# Reading the interface between a nanobody and a CAP-Gly domain

The target is a CAP-Gly domain-containing protein from Protostomia: MSGQGSKAGTLKYRGTTEFAPGDWCGVELDEPVGKNDGSVEGVRYFKCEPKFGLFAPAHKLSKSPSSRRPSTMSDPPAAWICP

The starting nanobody, numbered sequentially along its chain: QVQLVESGGGLVQAGGSLRLACIASGRTLSNNIMAWFRQAPGKEREFVAAITGFSGRTYYGESVKGRFTISRDNAKNTVYLQMNRLKPEDTAVYFCAAALYPISNPYDPEDYDFWGQGTQVTVSS

This is the structural model for those sequences.
């Protein structure tokens, strides 16, 4: 049946940006349902295939339940869900 | 939910001017990119202009550069398109669009999430 609402992916960028104030997270989504390729207004924050990237304010991200492992290993990007 | 309503279209002689407005409701879009596209009968939608929210950066289609100016009034949640030196080739339905998320390609209509119903602009020779 239909899965709606959530966009799962891997965190690729966290920090400030030139396109808007505040802290932003850039995510490479698992499906081509995003809005960018890791760049916005000519500035590159990370790299992914077109339509796989999504930026959201940092306070709107949530970690996927499957990504609750400690981050003491090699530091892979965390999985997260977009609303 | 977001609604976009265009106004200001009409009939004008070649060489004339029109100013379109797009009023957004349901959400404040001051930090969101907004754009104008147009579609003439039998043709695909064509990018006209876009303006980003925070930085205020503008983008123009090659056929309108130097003649059209996009601007916004965030207090009124409104974006404008000033169209000068109109040509018969500018005849089309003009659509306002907005994107909720930062986009890489302001020229791609598929990245815009909300669309108005359009306003007709007709330029007579």
């Amino acid at each position: 049946m239909s899965g709606q609402g959530s966009k799962a992916g891997t965190l690729k960028y966290r920090g400030t940006t030139e396109f808007a104030p505040g802290d932003w997270c850039g995510v490479e989504l698992d499906e081509p349902v995003g809005k960018n390729d890791g760049s916005v207004e000519g500035v590159r924050y990370f790299k992914c295939e077109p339509k796989f990237g999504l930026f959201a304010p940092a306070h709107k991200l949530s970690k996927s339940p499957s990504s609750r492992r400690p981050s003491t290993m090699s530091d892979p990007p965390a999985a997260w869900i977009c609303p | 939910q977001v609604q976009l309503v265009e106004s200001g279209g009409g009939l004008v002689q070649a060489g004339g001017s029109l100013r379109l407005a797009c009023i957004a409701s349901g959400r404040t879009l001051s930090n969101n990119i907004m754009a104008w596209f147009r579609q003439a009968p039998g043709k695909e939608r064509e990018f006209v202009a876009a303006i980003t929210g925070f930085s205020g950066r503008t983008y123009y289609g090659e056929s309108v550069k130097g003649r059209f100016t996009i601007s916004r009034d965030n207090a009124k949640n409104t974006v404008y398109l000033q169209m000068n030196r109109l040509k018969p080739e500018d005849t089309a339905v003009y659509f306002c669009a907005a994107a909720l998320y930062p986009i890489s390609n302001p020229y791609d209509p598929e990245d815009y999430d909300f669309w108005g119903q359009g306003t007709q602009v007709t330029v007579s020779s």

All structures and binding outcomes described here are computed predictions, and none comes from a measurement.

## 1. S104A

In CDR3, the binder's S104 lies against target N36 and hydrogen-bonds to K35, D37 and S39. Can alanine do the same job?

The swap is predicted to be damaging. Alanine keeps the backbone bond to K35 and adds one to target E41, but loses the bonds to D37 and S39. Binder R57 also trades its salt bridge with E41 for a backbone contact. This target loop probably favors a polar partner.

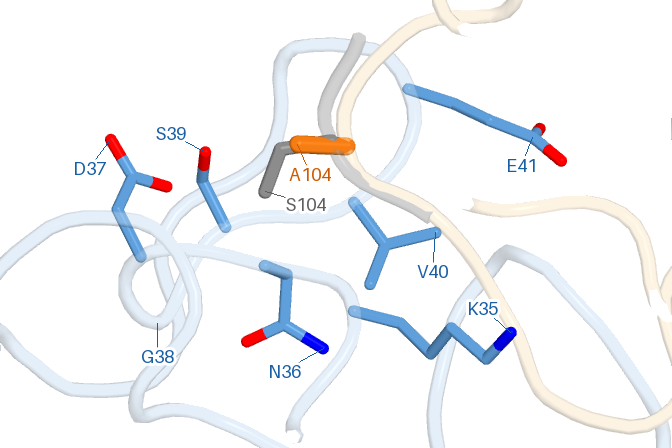
S104A beside target K35, N36, D37, S39 and E41, with the old side chain gray, the new one orange and target residues blue. Here and below, any dashes link polar atoms that lie close in one sampled model; some don't hold up in repeat predictions, and the text doesn't count them.

## 2. S104D

What if the same serine, hydrogen-bonded to target K35, D37 and S39, becomes an aspartate?

Computed binding goes up, and this mutant becomes the baseline, the design that later mutants are built on and compared with. D104 keeps the N36 contact and the bonds to the backbones of K35 and D37. Yet it loses the S39 bond and brings a negative charge near D37, so the contacts do not explain the gain.

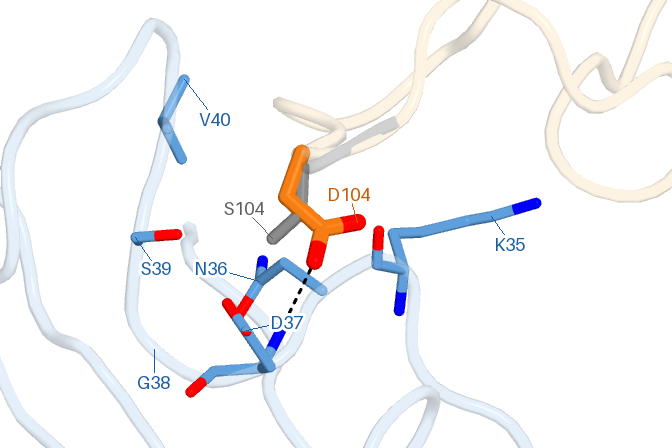
S104D beside target residues K35 through V40.

## 3. P102Y

Binder P102, in CDR3, nestles among target F19, W24, V40 and F55, while its backbone hydrogen-bonds to N36. Would tyrosine suit these hydrophobic neighbors?

The predicted effect is strongly negative, and the mutant cannot be placed reliably on the target. Tyrosine may be too bulky for the site, and the loop may miss proline's rigidity.

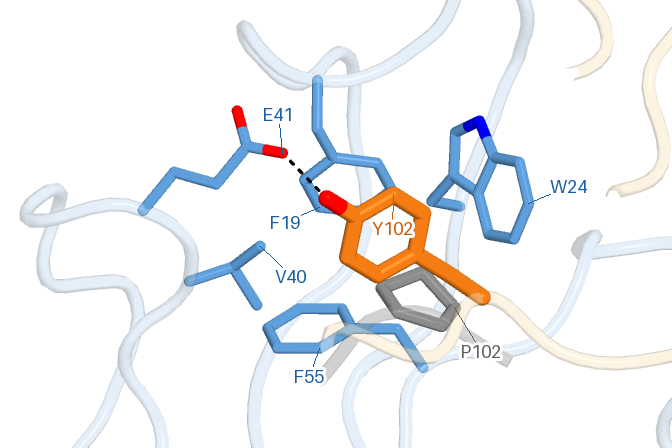
P102Y among target F19, W24, V40 and F55.

## 4. P102E

Can glutamate, slimmer than tyrosine but charged, take proline's place among target F19, W24, V40 and F55?

Computed binding goes down sharply, with no dependable model of the complex. A likely reason is the cost of stripping water from a carboxylate to bury it among nonpolar side chains.

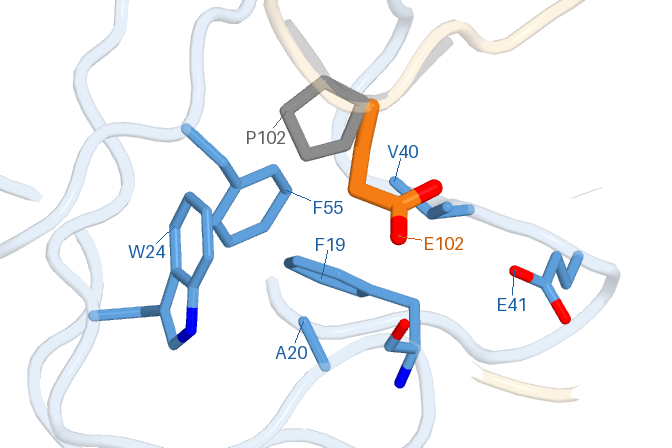
P102E laid onto the earlier design's pose, near target F19, W24, V40 and F55.

## 5. F54G

In CDR2, the binder's F54 rests against the target loop of F19, A20 and P21. What happens when glycine removes the ring?

This is predicted to be very damaging, and the binding mode becomes uncertain. Glycine offers no side chain to cover the nonpolar patch, and it may also loosen CDR2.

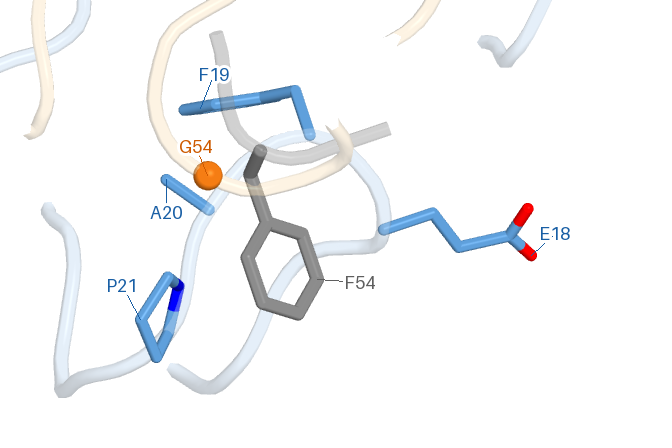
F54G beside target E18, F19, A20 and P21.

## 6. Y101H

Binder Y101, in CDR3, leans on target K35 and L54. Is histidine a close enough substitute?

The predicted effect is large and negative, leaving no trustworthy pose. A smaller, more polar ring plausibly makes a poorer partner for the leucine and the hydrocarbon stem of the lysine.

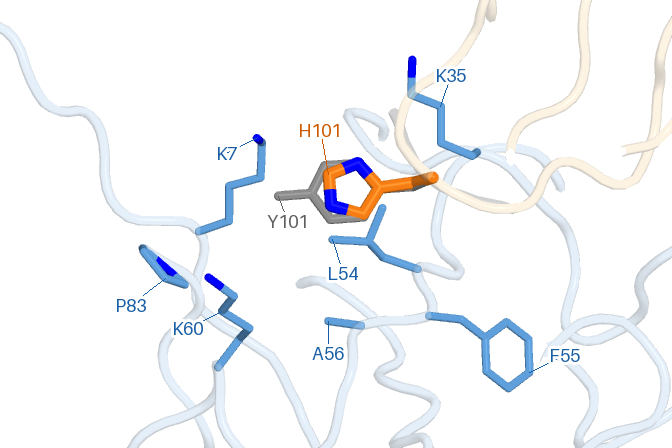
Y101H with nearby target residues including K35, L54 and F55.

## 7. Y59E

Binder Y59, in CDR2, only grazes target E41. How does glutamate fare at this edge?

Computed binding goes down. E59 makes no lasting target contact, although binder Y101 gains a hydrogen bond to the backbone of target P83. Repulsion from E41 or loss of the ring could be responsible, but the contacts do not settle it.

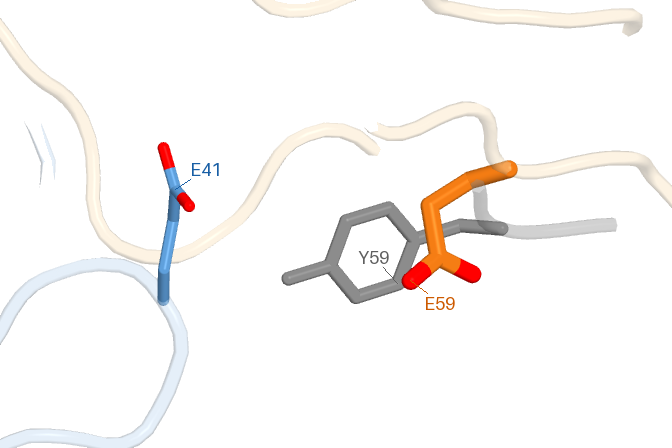
Y59E near target E41.

## 8. F54W + Y59D + D104S

Binder F54 covers target F19, A20 and P21, Y59 brushes E41, and D104 bonds to the backbones of K35 and D37. What comes of combining a larger ring, a new acid and the original serine?

Together they are predicted to be highly damaging, and no reliable pose emerges. D104S undoes an earlier gain and Y59D resembles Y59E, but this mutant cannot separate the effects of its swaps.

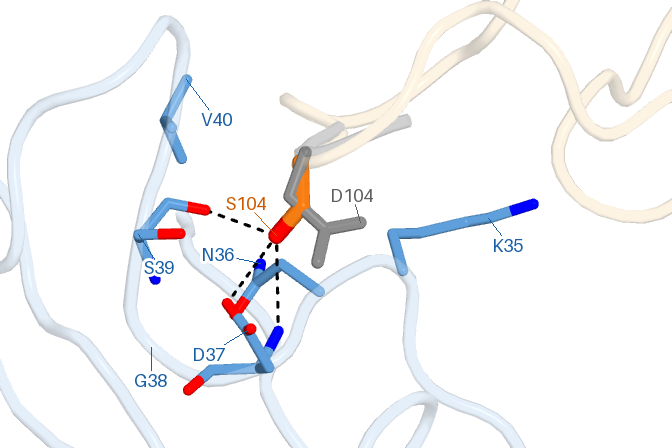
The D104S swap beside target residues K35 through V40.

## 9. N31F

Binder N31, in CDR1, makes only glancing contact with target P21. What does a phenylalanine do here?

Computed binding goes down steeply, and the model finds no convincing placement. The faint original contact does not explain so large a loss. The ring might crowd the interface or disturb the binder's own loops.

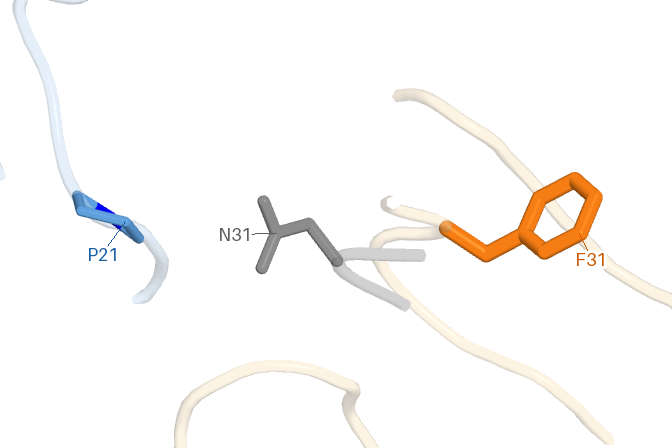
N31F near target P21.

## 10. F54R + I103P + D104S

Binder F54 lies on target F19, A20 and P21, while I103 presses against K35 and D104 bonds to the same target loop. How do arginine, proline and serine perform in their places?

The predicted effect is severely negative, with the pose left unresolved. Arginine puts charge on a nonpolar patch, a second consecutive proline could distort CDR3, and serine reverses an earlier gain. Any of these may contribute.

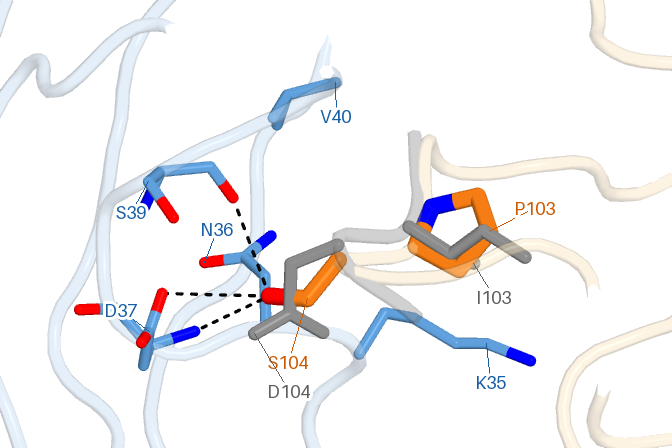
I103P and D104S beside target K35, N36, D37, S39 and V40.

## 11. S55T

Binder S55, in CDR2, hydrogen-bonds to target E41. Does the extra methyl group of threonine matter?

The swap is predicted to be advantageous and joins S104D in the baseline. T55 keeps the hydrogen bond and now also fits against E41, which probably accounts for the gain. Elsewhere, a like-charge approach between binder R27 and target K60 disappears, which may help too.

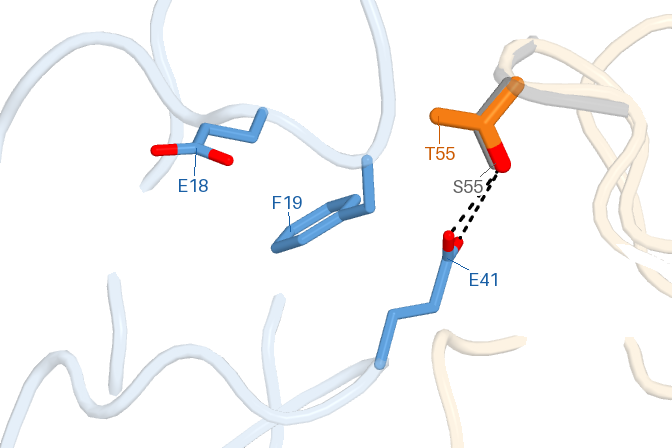
S55T beside target E18, F19 and E41.

## 12. F54G

Binder F54 sits against target F19, A20 and P21, now with threonine as its neighbor. Can the new baseline do without the ring?

Once again the predicted effect is strongly negative, with no credible pose. T55 evidently cannot make up for the missing side chain.

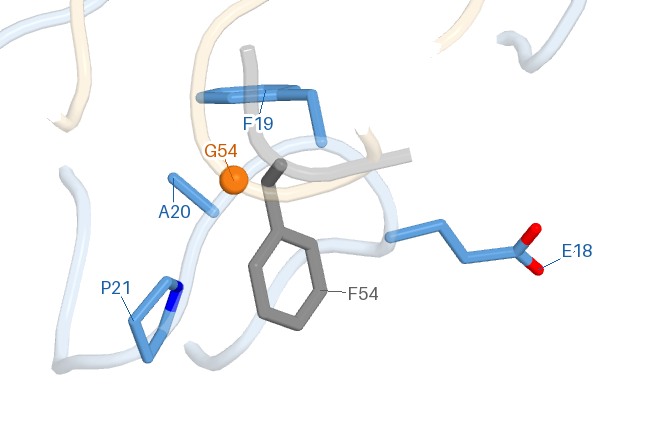
F54G with target E18, F19, A20 and P21.

## 13. I103T

Binder I103 presses against target K35. Threonine has a similar branched shape but is smaller and polar, so how does it compare?

Computed binding goes down a long way. T103 only skims target K35 and V40, and binder P102 loses its backbone bond to N36, though Y101 picks up a contact with target A56. Isoleucine's nonpolar bulk seems to help seat this stretch of CDR3.

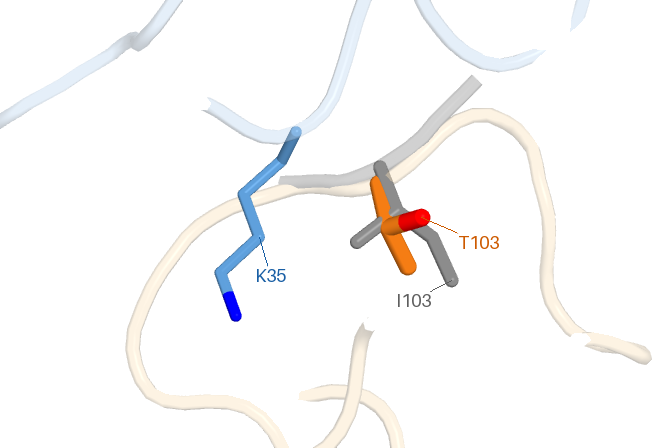
I103T beside target K35.

## 14. E110W + D111T + F114L

Further along CDR3, binder E110 brushes target K35, D111 forms a salt bridge with K51 and a backbone hydrogen bond to K35, and F114 has no persistent target contact. What follows from replacing both acids and shrinking the phenylalanine?

The combination is predicted to be advantageous, and all three swaps enter the baseline. W110 lies against K51, T111 touches both lysines only lightly, and L114 stays off the target. A broad ring along the lysine may outweigh the lost polar bonds, but no swap can be credited on its own.

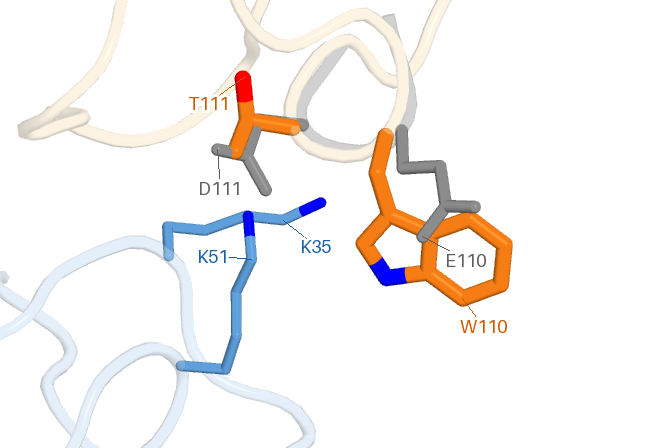
E110W and D111T beside target K35 and K51.

## 15. T52M + Y101E + D104W

Binder T52, in CDR2, contacts target E41, Y101 leans on K35 and L54, and D104 lies along N36 and D37. How does the interface respond to methionine, glutamate and tryptophan?

The mutant's predicted effect is heavily negative, and its position on the target is uncertain. Losing the ring at 101 and crowding the polar site at 104 are both plausible causes, while the part played by T52M is unknown.

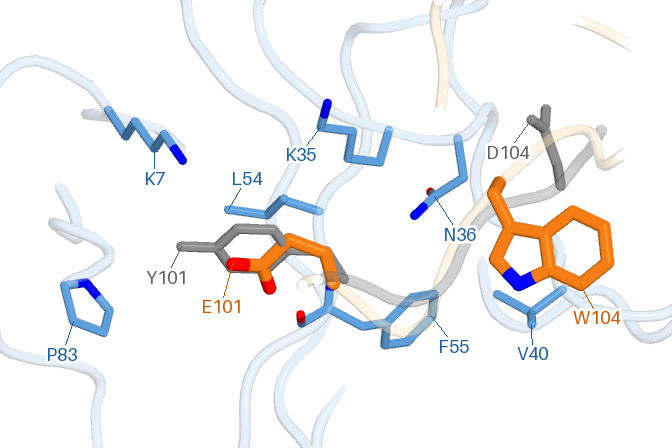
Y101E and D104W laid onto the earlier design's pose, near target K35, N36, V40 and L54.

## 16. F54H + P102M + D108E

Binder F54 covers target F19, A20 and P21, P102 occupies the hydrophobic site around W24, and D108 in CDR3 forms a salt bridge with K51. Can another ring, another nonpolar residue and another acid stand in for them?

Computed binding goes down markedly. H54 and M102 reach the same target residues as before, and binder R57 gains a bond to the backbone of E41, but E108 has no stable contact. The lost salt bridge may matter, as may histidine's polarity or methionine's flexibility. Touching the same residues does not guarantee an equally good fit.

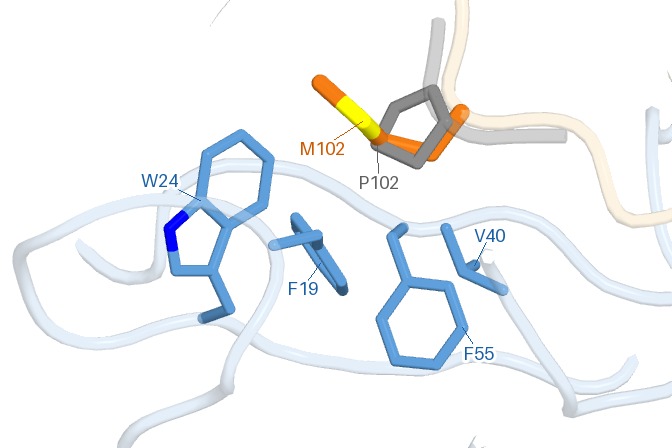
The P102M swap among target F19, W24, V40 and F55.

## 17. F54W

Binder F54 rests on target F19, A20 and P21. What does tryptophan do when it is the only swap?

It is predicted to be tolerated, with about the same result as the baseline, which keeps phenylalanine. W54 covers the same residues, so the extra ring area seems to add little. This hints that the other swaps drove the loss in mutant 8, although the baseline has changed since then.

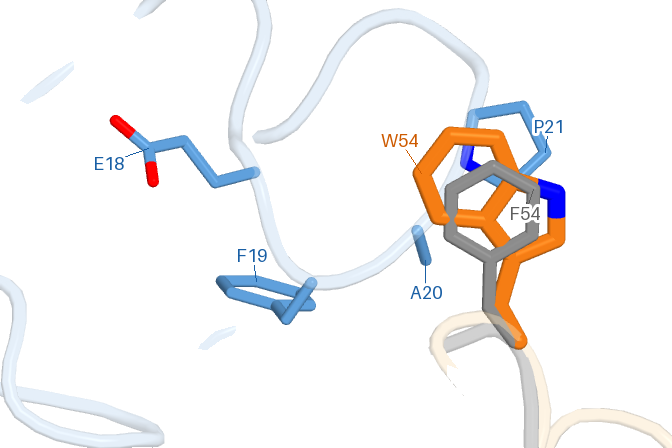
F54W beside target E18, F19, A20 and P21.

## The resulting design

The best design is mutant 14, which carries S55T + S104D + E110W + D111T + F114L. Its predicted binding is far better than that of the starting nanobody, and its interface is modelled with confidence.

Its sequence is: QVQLVESGGGLVQAGGSLRLACIASGRTLSNNIMAWFRQAPGKEREFVAAITGFTGRTYYGESVKGRFTISRDNAKNTVYLQMNRLKPEDTAVYFCAAALYPIDNPYDPWTYDLWGQGTQVTVSS

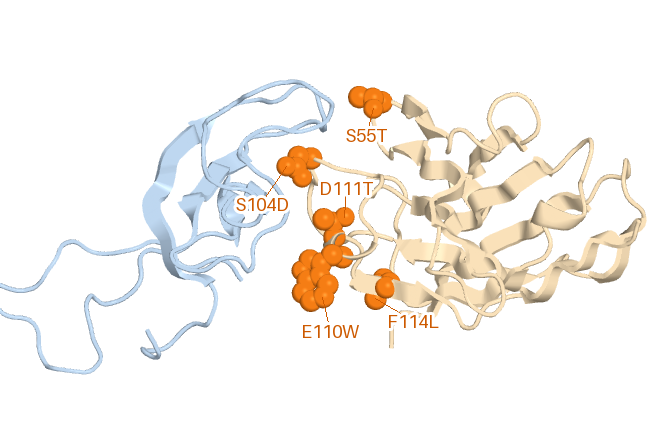
The whole final complex, with the target pale blue, the binder pale orange and the side chains that differ from the start as orange spheres.

## What this target wants from a binder

The predictions favor a nonpolar core supplied by CDR3. Binder P102 fills the site formed by target F19, W24, V40 and F55, while Y101 meets K35 and L54 and I103 rests against K35. CDR2 adds a large aromatic residue at 54, either phenylalanine or tryptophan, over target F19, A20 and P21.

Around that core, they favor a small polar residue at binder position 104 that can hydrogen-bond to the backbone of target D37, with aspartate ahead of serine and serine ahead of alanine. Target E41 is served by binder T52, a salt bridge from R57 and a hydroxyl at 55, preferably threonine's. Binder D108 and D113 pair with target K51 and K35 respectively, and W110 against K51 is favored as part of a set with T111 and L114.

The predictions argue against tyrosine or glutamate at binder position 102, smaller and more polar residues at 101 or 103, and glycine at 54. Even lightly touching positions call for care, since glutamate at 59 and phenylalanine at 31 both lower computed binding.